Mutating a minibinder against a helix-turn-helix family protein

The target is a helix-turn-helix family protein from Eubacteriales.

Target sequence: MKKSNFASNLTKLREMHGVTMDELSSHINVSKQSISKYEKGLIEPSYHTLVEISRAFNCSMDELTFGNITSVPKNPIELKVLIDRQFNDINQKLDEAKREIFNSIDEYFGYTQDDFLKK

Starting binder: SRKVRELLSLLAEILRFEKVAAKKFAEPRANLGGDAEKTVEYIIQAQRTANRLVRELRRILAQ

The two are predicted to dock like this:
């Protein structure tokens, strides 16, 4: 039978994205204790939970279940790919946050209802 | 107002972090030293910082 790598892959994805068990718990609506048990290989997630995890880390369910997610690549090419992916993920988060800040400032001053808006 | 000042302060922090992170990721040999473990450690800390900044935004917006 094909061996699942889910427990170790979950740990490595969570650690690589700088997410605590508490943060992941809140995001996918699963207890911290369940996440700990998933990472120890003591229980398996439901299909719904597996889908939520794959969405949270933007990885395929095949990658999550049967892939081999390495936290420290030994290959320089793989290390550069990891750097590029994580840097892009960080930049995306920060760009979204900046956009929300600008929108909140606009809303506070009522720019969406102001005749000064050029569109 | 206090909310706008907090948002502007957070924006400044985001911009400072972006500059530091971009520099670290653009300096492949000097700062990373070819040490994959130190590189991954920095990536993890940078992700934690980004997540903290997003949480701070959520806190301010909830006011």
């Amino acid at each position: 039978m094909k061996k699942s790598n889910f427990a170790s892959n979950l740990t490595k994805l969570r650690e690589m994205h700088g997410v605590t068990m508490d943060e992941l718990s809140s995001h996918i609506n699963v207890s911290k204790q369940s996440i700990s048990k998933y990472e120890k290989g003591l229980i398996e997630p439901s299909y719904h939970t597996l889908v939520e995890i794959s969405r949270a880390f933007n990885c395929s369910m095949d990658e999550l279940t049967f892939g081999n997610i390495t936290s420290v690549p030994k290959n320089p090419i793989e290390l550069k790919v990891l750097i590029d992916r994580q840097f892009n993920d960080i930049n995306q988060k920060l760009d979204e946050a900046k956009r929300e800040i600008f929108n909140s400032i606009d809303e506070y001053f009522g720019y969406t209802q102001d005749d000064f808006l050029k569109k | 107002s206090r909310k706008v000042r907090e948002l502007l302060s957070l924006l400044a922090e985001i911009l400072r972090f972006e500059k530091v992170a971009a520099k670290k990721f653009a300096e492949p040999r000097a700062n990373l030293g070819g040490d994959a473990e130190k590189t991954v450690e920095y990536i993890i800390q940078a992700q934690r910082t980004a997540n903290r900044l997003v949480r701070e935004l959520r806190r301010i917006l909830a006011q």

All structures and effects on binding described here are a model's predictions, plausible but never measured.

Round 1 tested A22E/Q47M, which scored far below the starting baseline. The model could no longer place the binder reliably. In binder helix 2, Q47 had hydrogen-bonded to target Q86, D89 and K93, a network methionine cannot reproduce. A22E also put a charge near target F87, so either mutation could have been responsible.

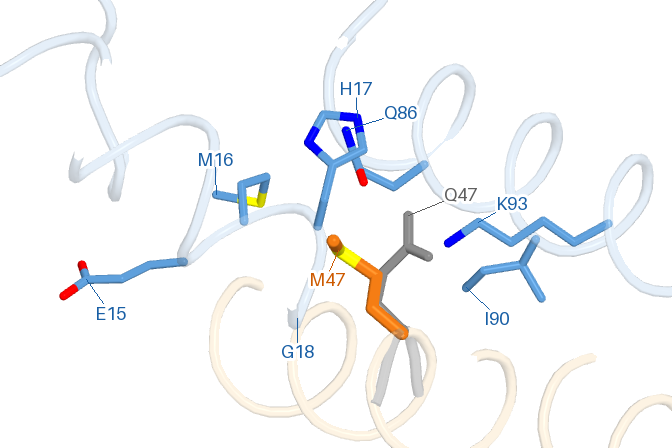
Q47M laid onto the earlier design's pose near target H17, Q86, I90 and K93, with the old side chain gray, the new one orange and target residues blue. Only one of the repeated predictions is pictured each time, with dashes for its possible hydrogen bonds; the text follows the consensus of the predictions, so the two can differ.

In round 2, Q47P made predicted binding much weaker, again leaving the binder's position uncertain. Proline lacks glutamine's hydrogen-bonding amide and tends to break helices, and both effects probably mattered.

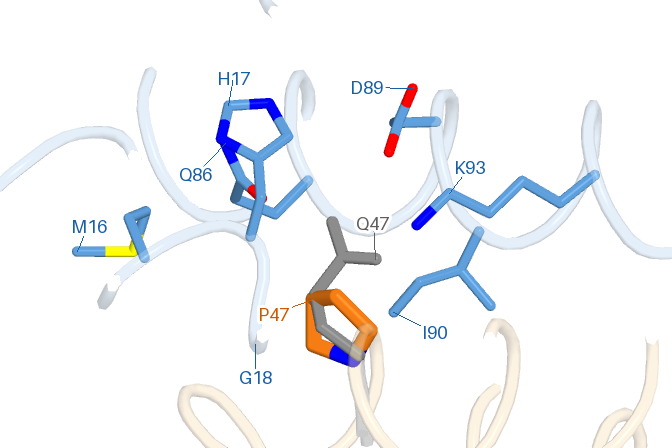
Q47P laid onto the earlier design's pose near target Q86, D89 and K93.

Round 3 brought E37K/N51F, which was less likely to bind, by the model. Binder E37 had rested against target V72, whereas lysine found no lasting partner. Nearby in helix 2, phenylalanine traded N51's hydrogen bonds to target K93 and the backbone of H17 and G18 for packing against target V19 and H27.

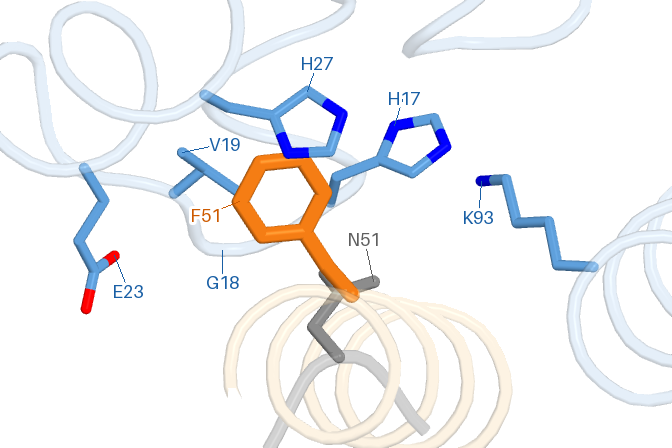
N51F with target H17, G18, V19, H27 and K93.

I43V/L61K, in round 4, scored far below the baseline and gave no dependable complex. Binder I43 had packed against target I83 and Q86, while L61 only grazed target E100 and S104. The shorter valine may have left a gap, but the lysine's effect could not be separated.

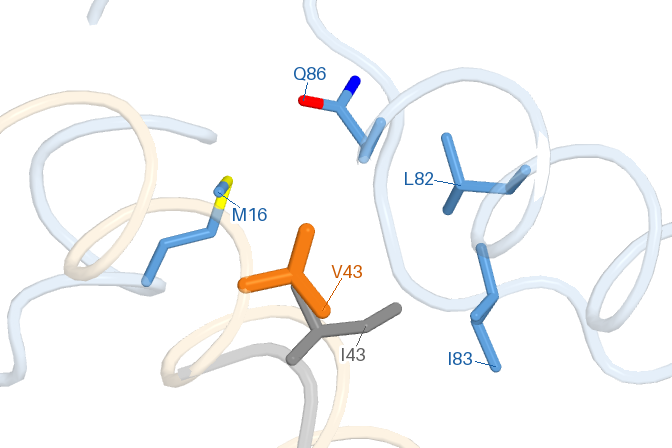
I43V with target L82, I83 and Q86.

With R48L in round 5, predicted binding was weaker. The arginine had only brushed target G18, and leucine packed against target M16. Binder V40 also lost touch with target S71, but these small shifts did not clearly explain the decline.

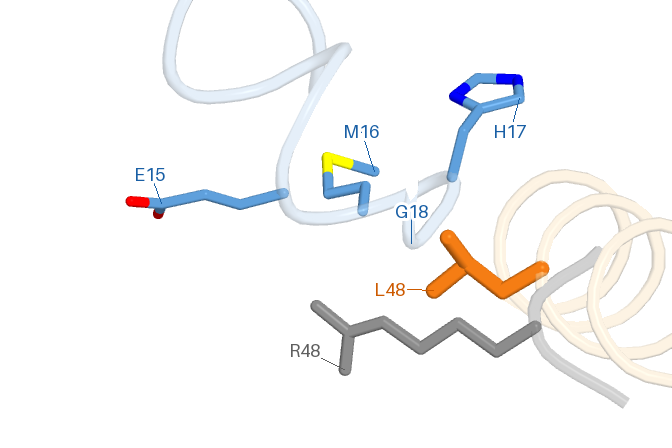
R48L with target M16, H17 and G18.

Round 6 introduced V4L/A21M, which scored above the starting design and became the baseline. Both mutations enlarged nonpolar side chains in binder helix 1. Leucine kept valine's contact with target Y108 and added I105, while methionine packed against target F87 and I90, where alanine had scarcely reached F87. Better coverage of this hydrophobic surface plausibly helped, though neither mutation was tested alone.

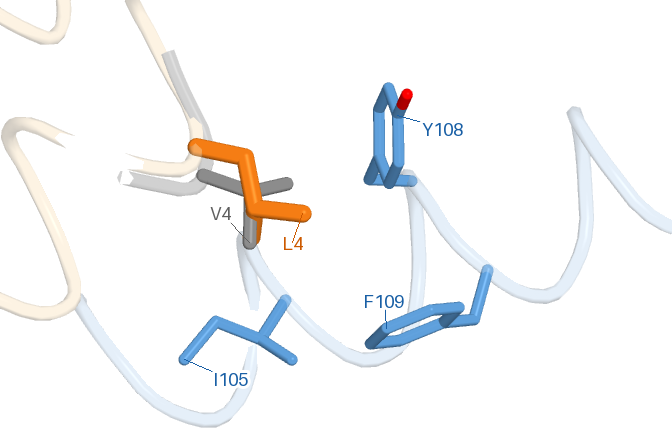
V4L with target I105, Y108 and F109.

R58E, in round 7, left the binder far less likely to bind, by the model, and no clear binding arrangement emerged. Late in helix 2, R58 had formed a salt bridge with target E100. Glutamate presumably turned that attraction into repulsion.

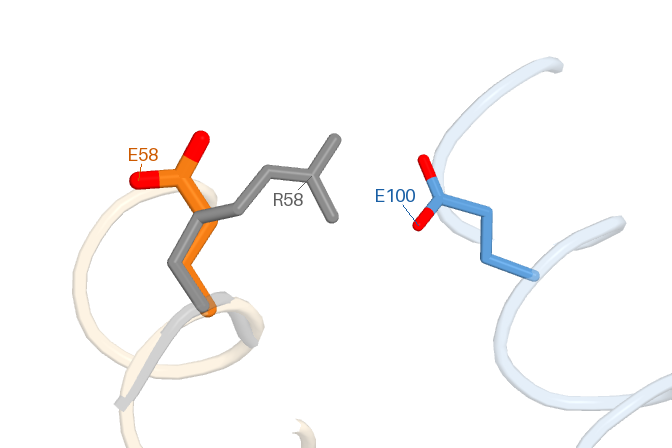
R58E laid onto the earlier design's pose beside target E100.

For L8K/V54L in round 8, predicted binding was stronger, and the pair entered the baseline. Binder L8 had made only glancing contact with target I105, and lysine had no consistent partner. In helix 2, V54 had barely reached target K93, but leucine packed against both K93 and A97. That reach was a plausible, unisolated source of the gain. Binder R58 lost its bridge to target E100, suggesting that round 7 had suffered from more than a missing bridge.

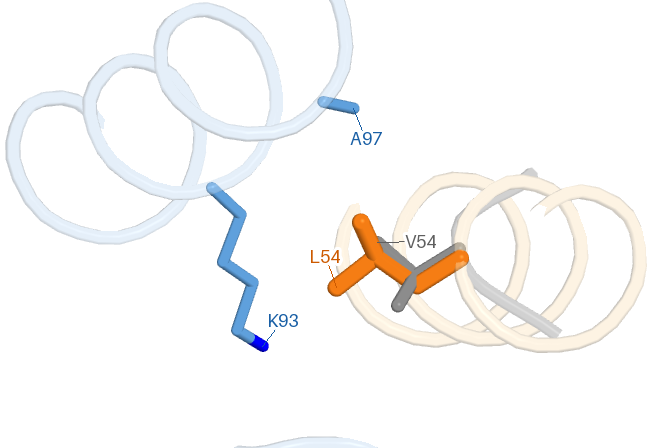
V54L with target K93 and A97.

Round 9 tried N51F alone, and it scored far below the baseline. The ring lay against target V19, E23 and H27, but the asparagine's hydrogen bonds were gone. As in round 3, added packing apparently could not compensate for leaving the target's backbone and K93 without their polar partner.

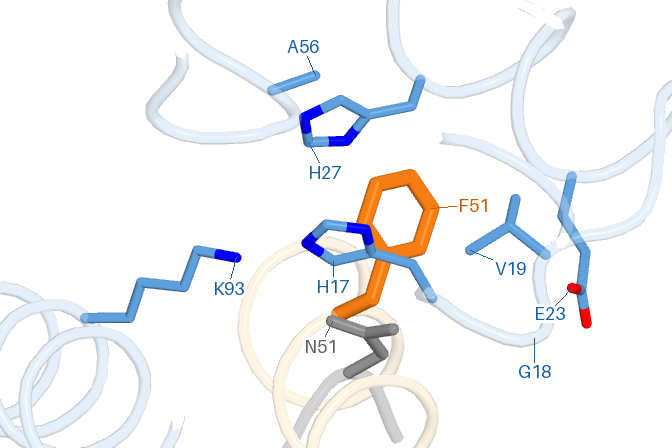
N51F with target H17, G18, V19, E23, H27 and K93.

I44Y, in round 10, was more likely to bind, by the model, and was carried forward. In helix 2, isoleucine had touched only target M16, whereas tyrosine also reached H17 and Q86. Binder I43 gained contact with target F87 and I90, and A36 with target L79, although N51 lost its bond to the target's G18 backbone. The larger ring seemed to fill the space between two parts of the target.

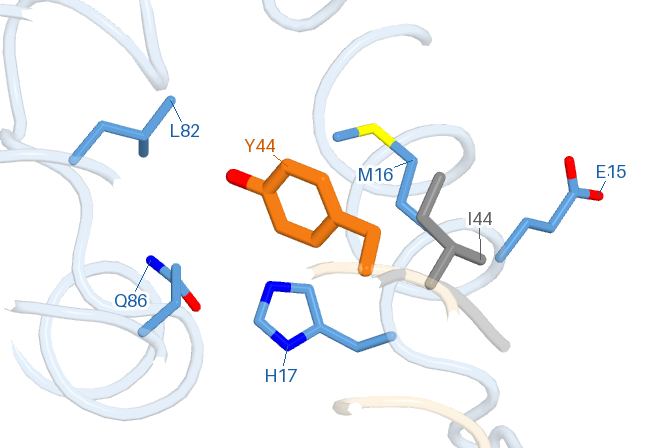
I44Y with target M16, H17 and Q86.

Round 11 combined two reversions, Y44I/L54V, and predicted binding was much weaker. Isoleucine again touched only target M16, and valine withdrew from target A97, barely reaching K93. Binder R48 also lost its hold on target M16 and H17. The result fitted a need for larger side chains here, without showing each position's share.

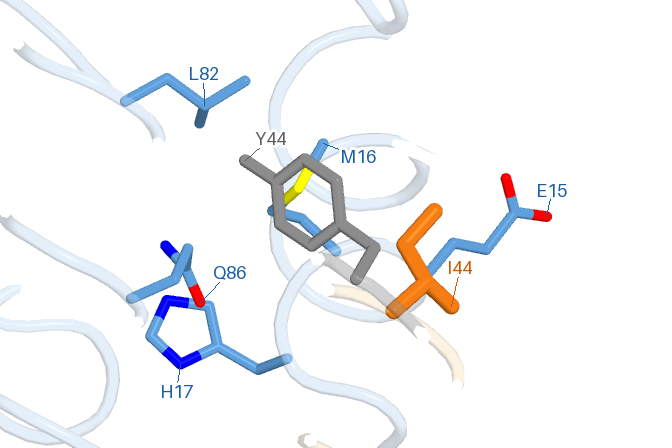
Y44I with target M16, H17 and Q86.

M21A/Y44I scored below the baseline in round 12. Alanine gave up methionine's packing against target F87 and I90, and isoleucine gave up target H17 and Q86. Binder F25 picked up target I90, apparently too little to offset the losses.

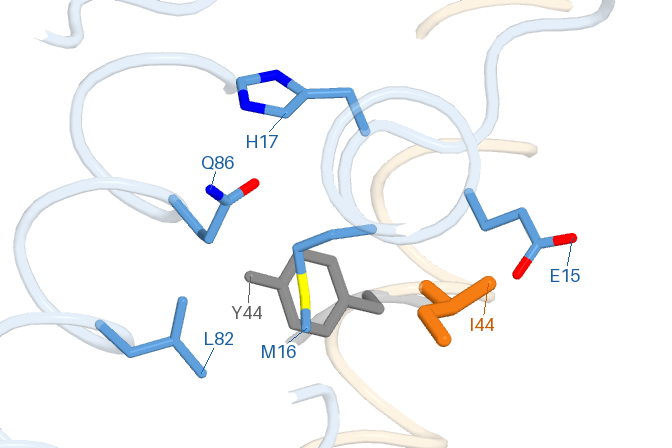
Y44I with target M16, H17, L82 and Q86.

In round 13, L11M left predicted binding essentially unchanged and was not kept. In helix 1, methionine preserved leucine's packing against target K98, I101 and F102 and also reached F116. Either nonpolar side chain seemed adequate, and the added contact brought no evident benefit.

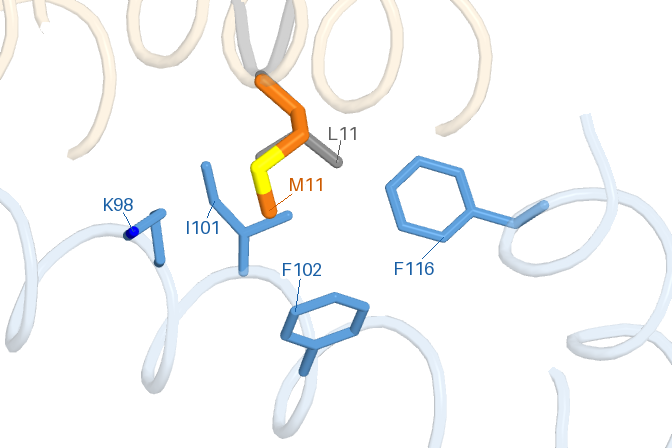
L11M with target K98, I101, F102 and F116.

L4A/L11M, in round 14, scored about level with the baseline, which stayed in place. Alanine touched target Y108 rather than I105, which binder L7 picked up, and methionine packed against target K98 and I101 but not F102. Set beside round 13, this suggested that position 4 needed little bulk, at least alongside M11.

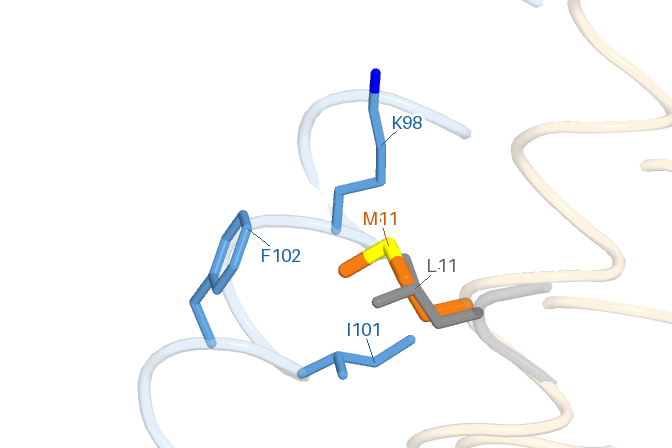
L11M with target K98, I101 and F102.

Round 15 tested E18L, which was far less likely to bind, by the model, and yielded no trustworthy placement. In helix 1, E18 had packed against target L94 and K98 and formed a salt bridge with K98. Leucine removed a like-charge approach to target D95, but the bridge was probably worth more.

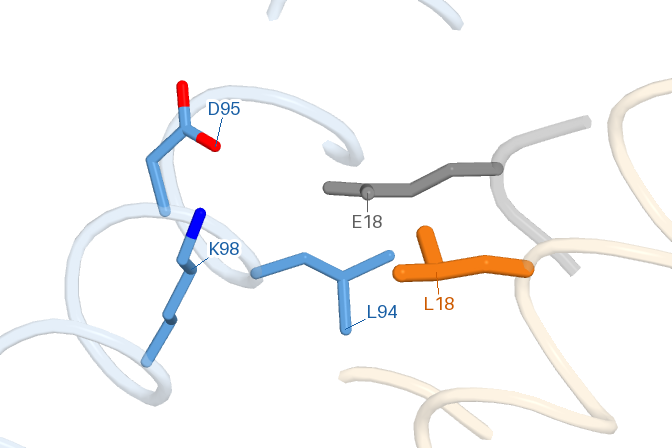
E18L with target L94, D95 and K98.

With L57I/L61M in round 16, predicted binding hardly changed, and the pair was not adopted. Near the end of helix 2, isoleucine kept leucine's contacts with target A97 and I101 but lost E100. Methionine packed against target S104, which L61 had only skimmed. This edge of the interface appeared to tolerate similar nonpolar residues.

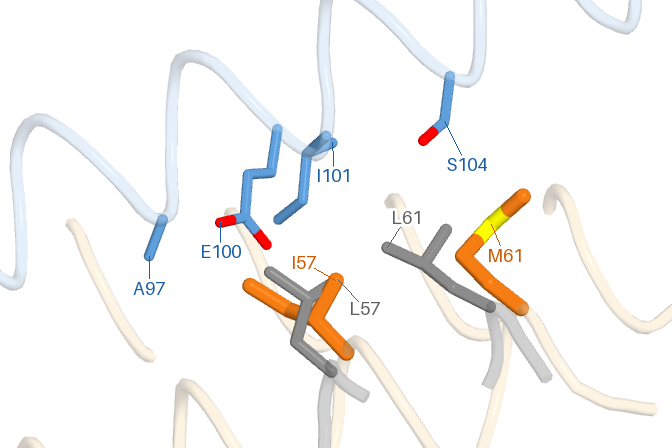
L57I/L61M with target A97, E100, I101 and S104.

The best design was the round 10 baseline, carrying V4L/L8K/A21M/I44Y/V54L. It scored far above the start, with a confidently modelled interface.

Final binder: SRKLRELKSLLAEILRFEKVMAKKFAEPRANLGGDAEKTVEYIYQAQRTANRLLRELRRILAQ

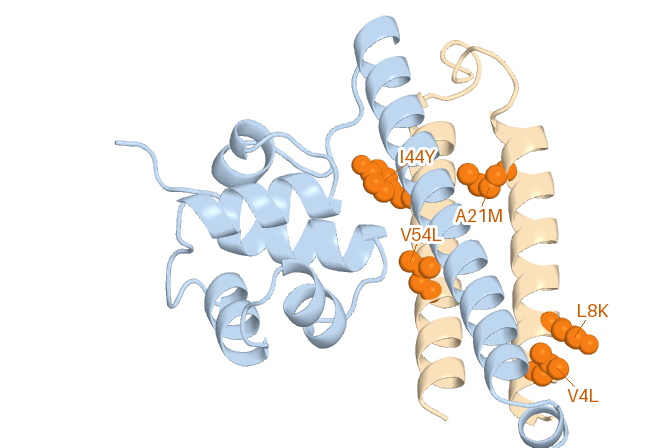
The final complex, with the target pale blue, the binder pale orange and side chains differing from the start as orange spheres.

The predictions favor nonpolar side chains along the target helix running from I83 to I105. Binder L7, L10, L11, I14, F17, F25, I43 and L57 covered this surface, and the larger M21 and L54 each arrived in a favorable pair. Position 44 did better with tyrosine than isoleucine, spanning target M16, H17 and Q86. Positions 4, 11, 57 and 61 showed some latitude.

The predictions also favor keeping polar anchors: binder E18 against target K98, Q47 among target Q86, D89 and K93, and N51 between target K93 and the H17 backbone. Arginine suited position 48, beside the target's M16 backbone, and position 58, which ended up paired with target E23. The changes to avoid, by the model, are nonpolar replacements at 18, 48 or 51, proline at 47, glutamate at 58, and shrinking 44 together with 21 or 54.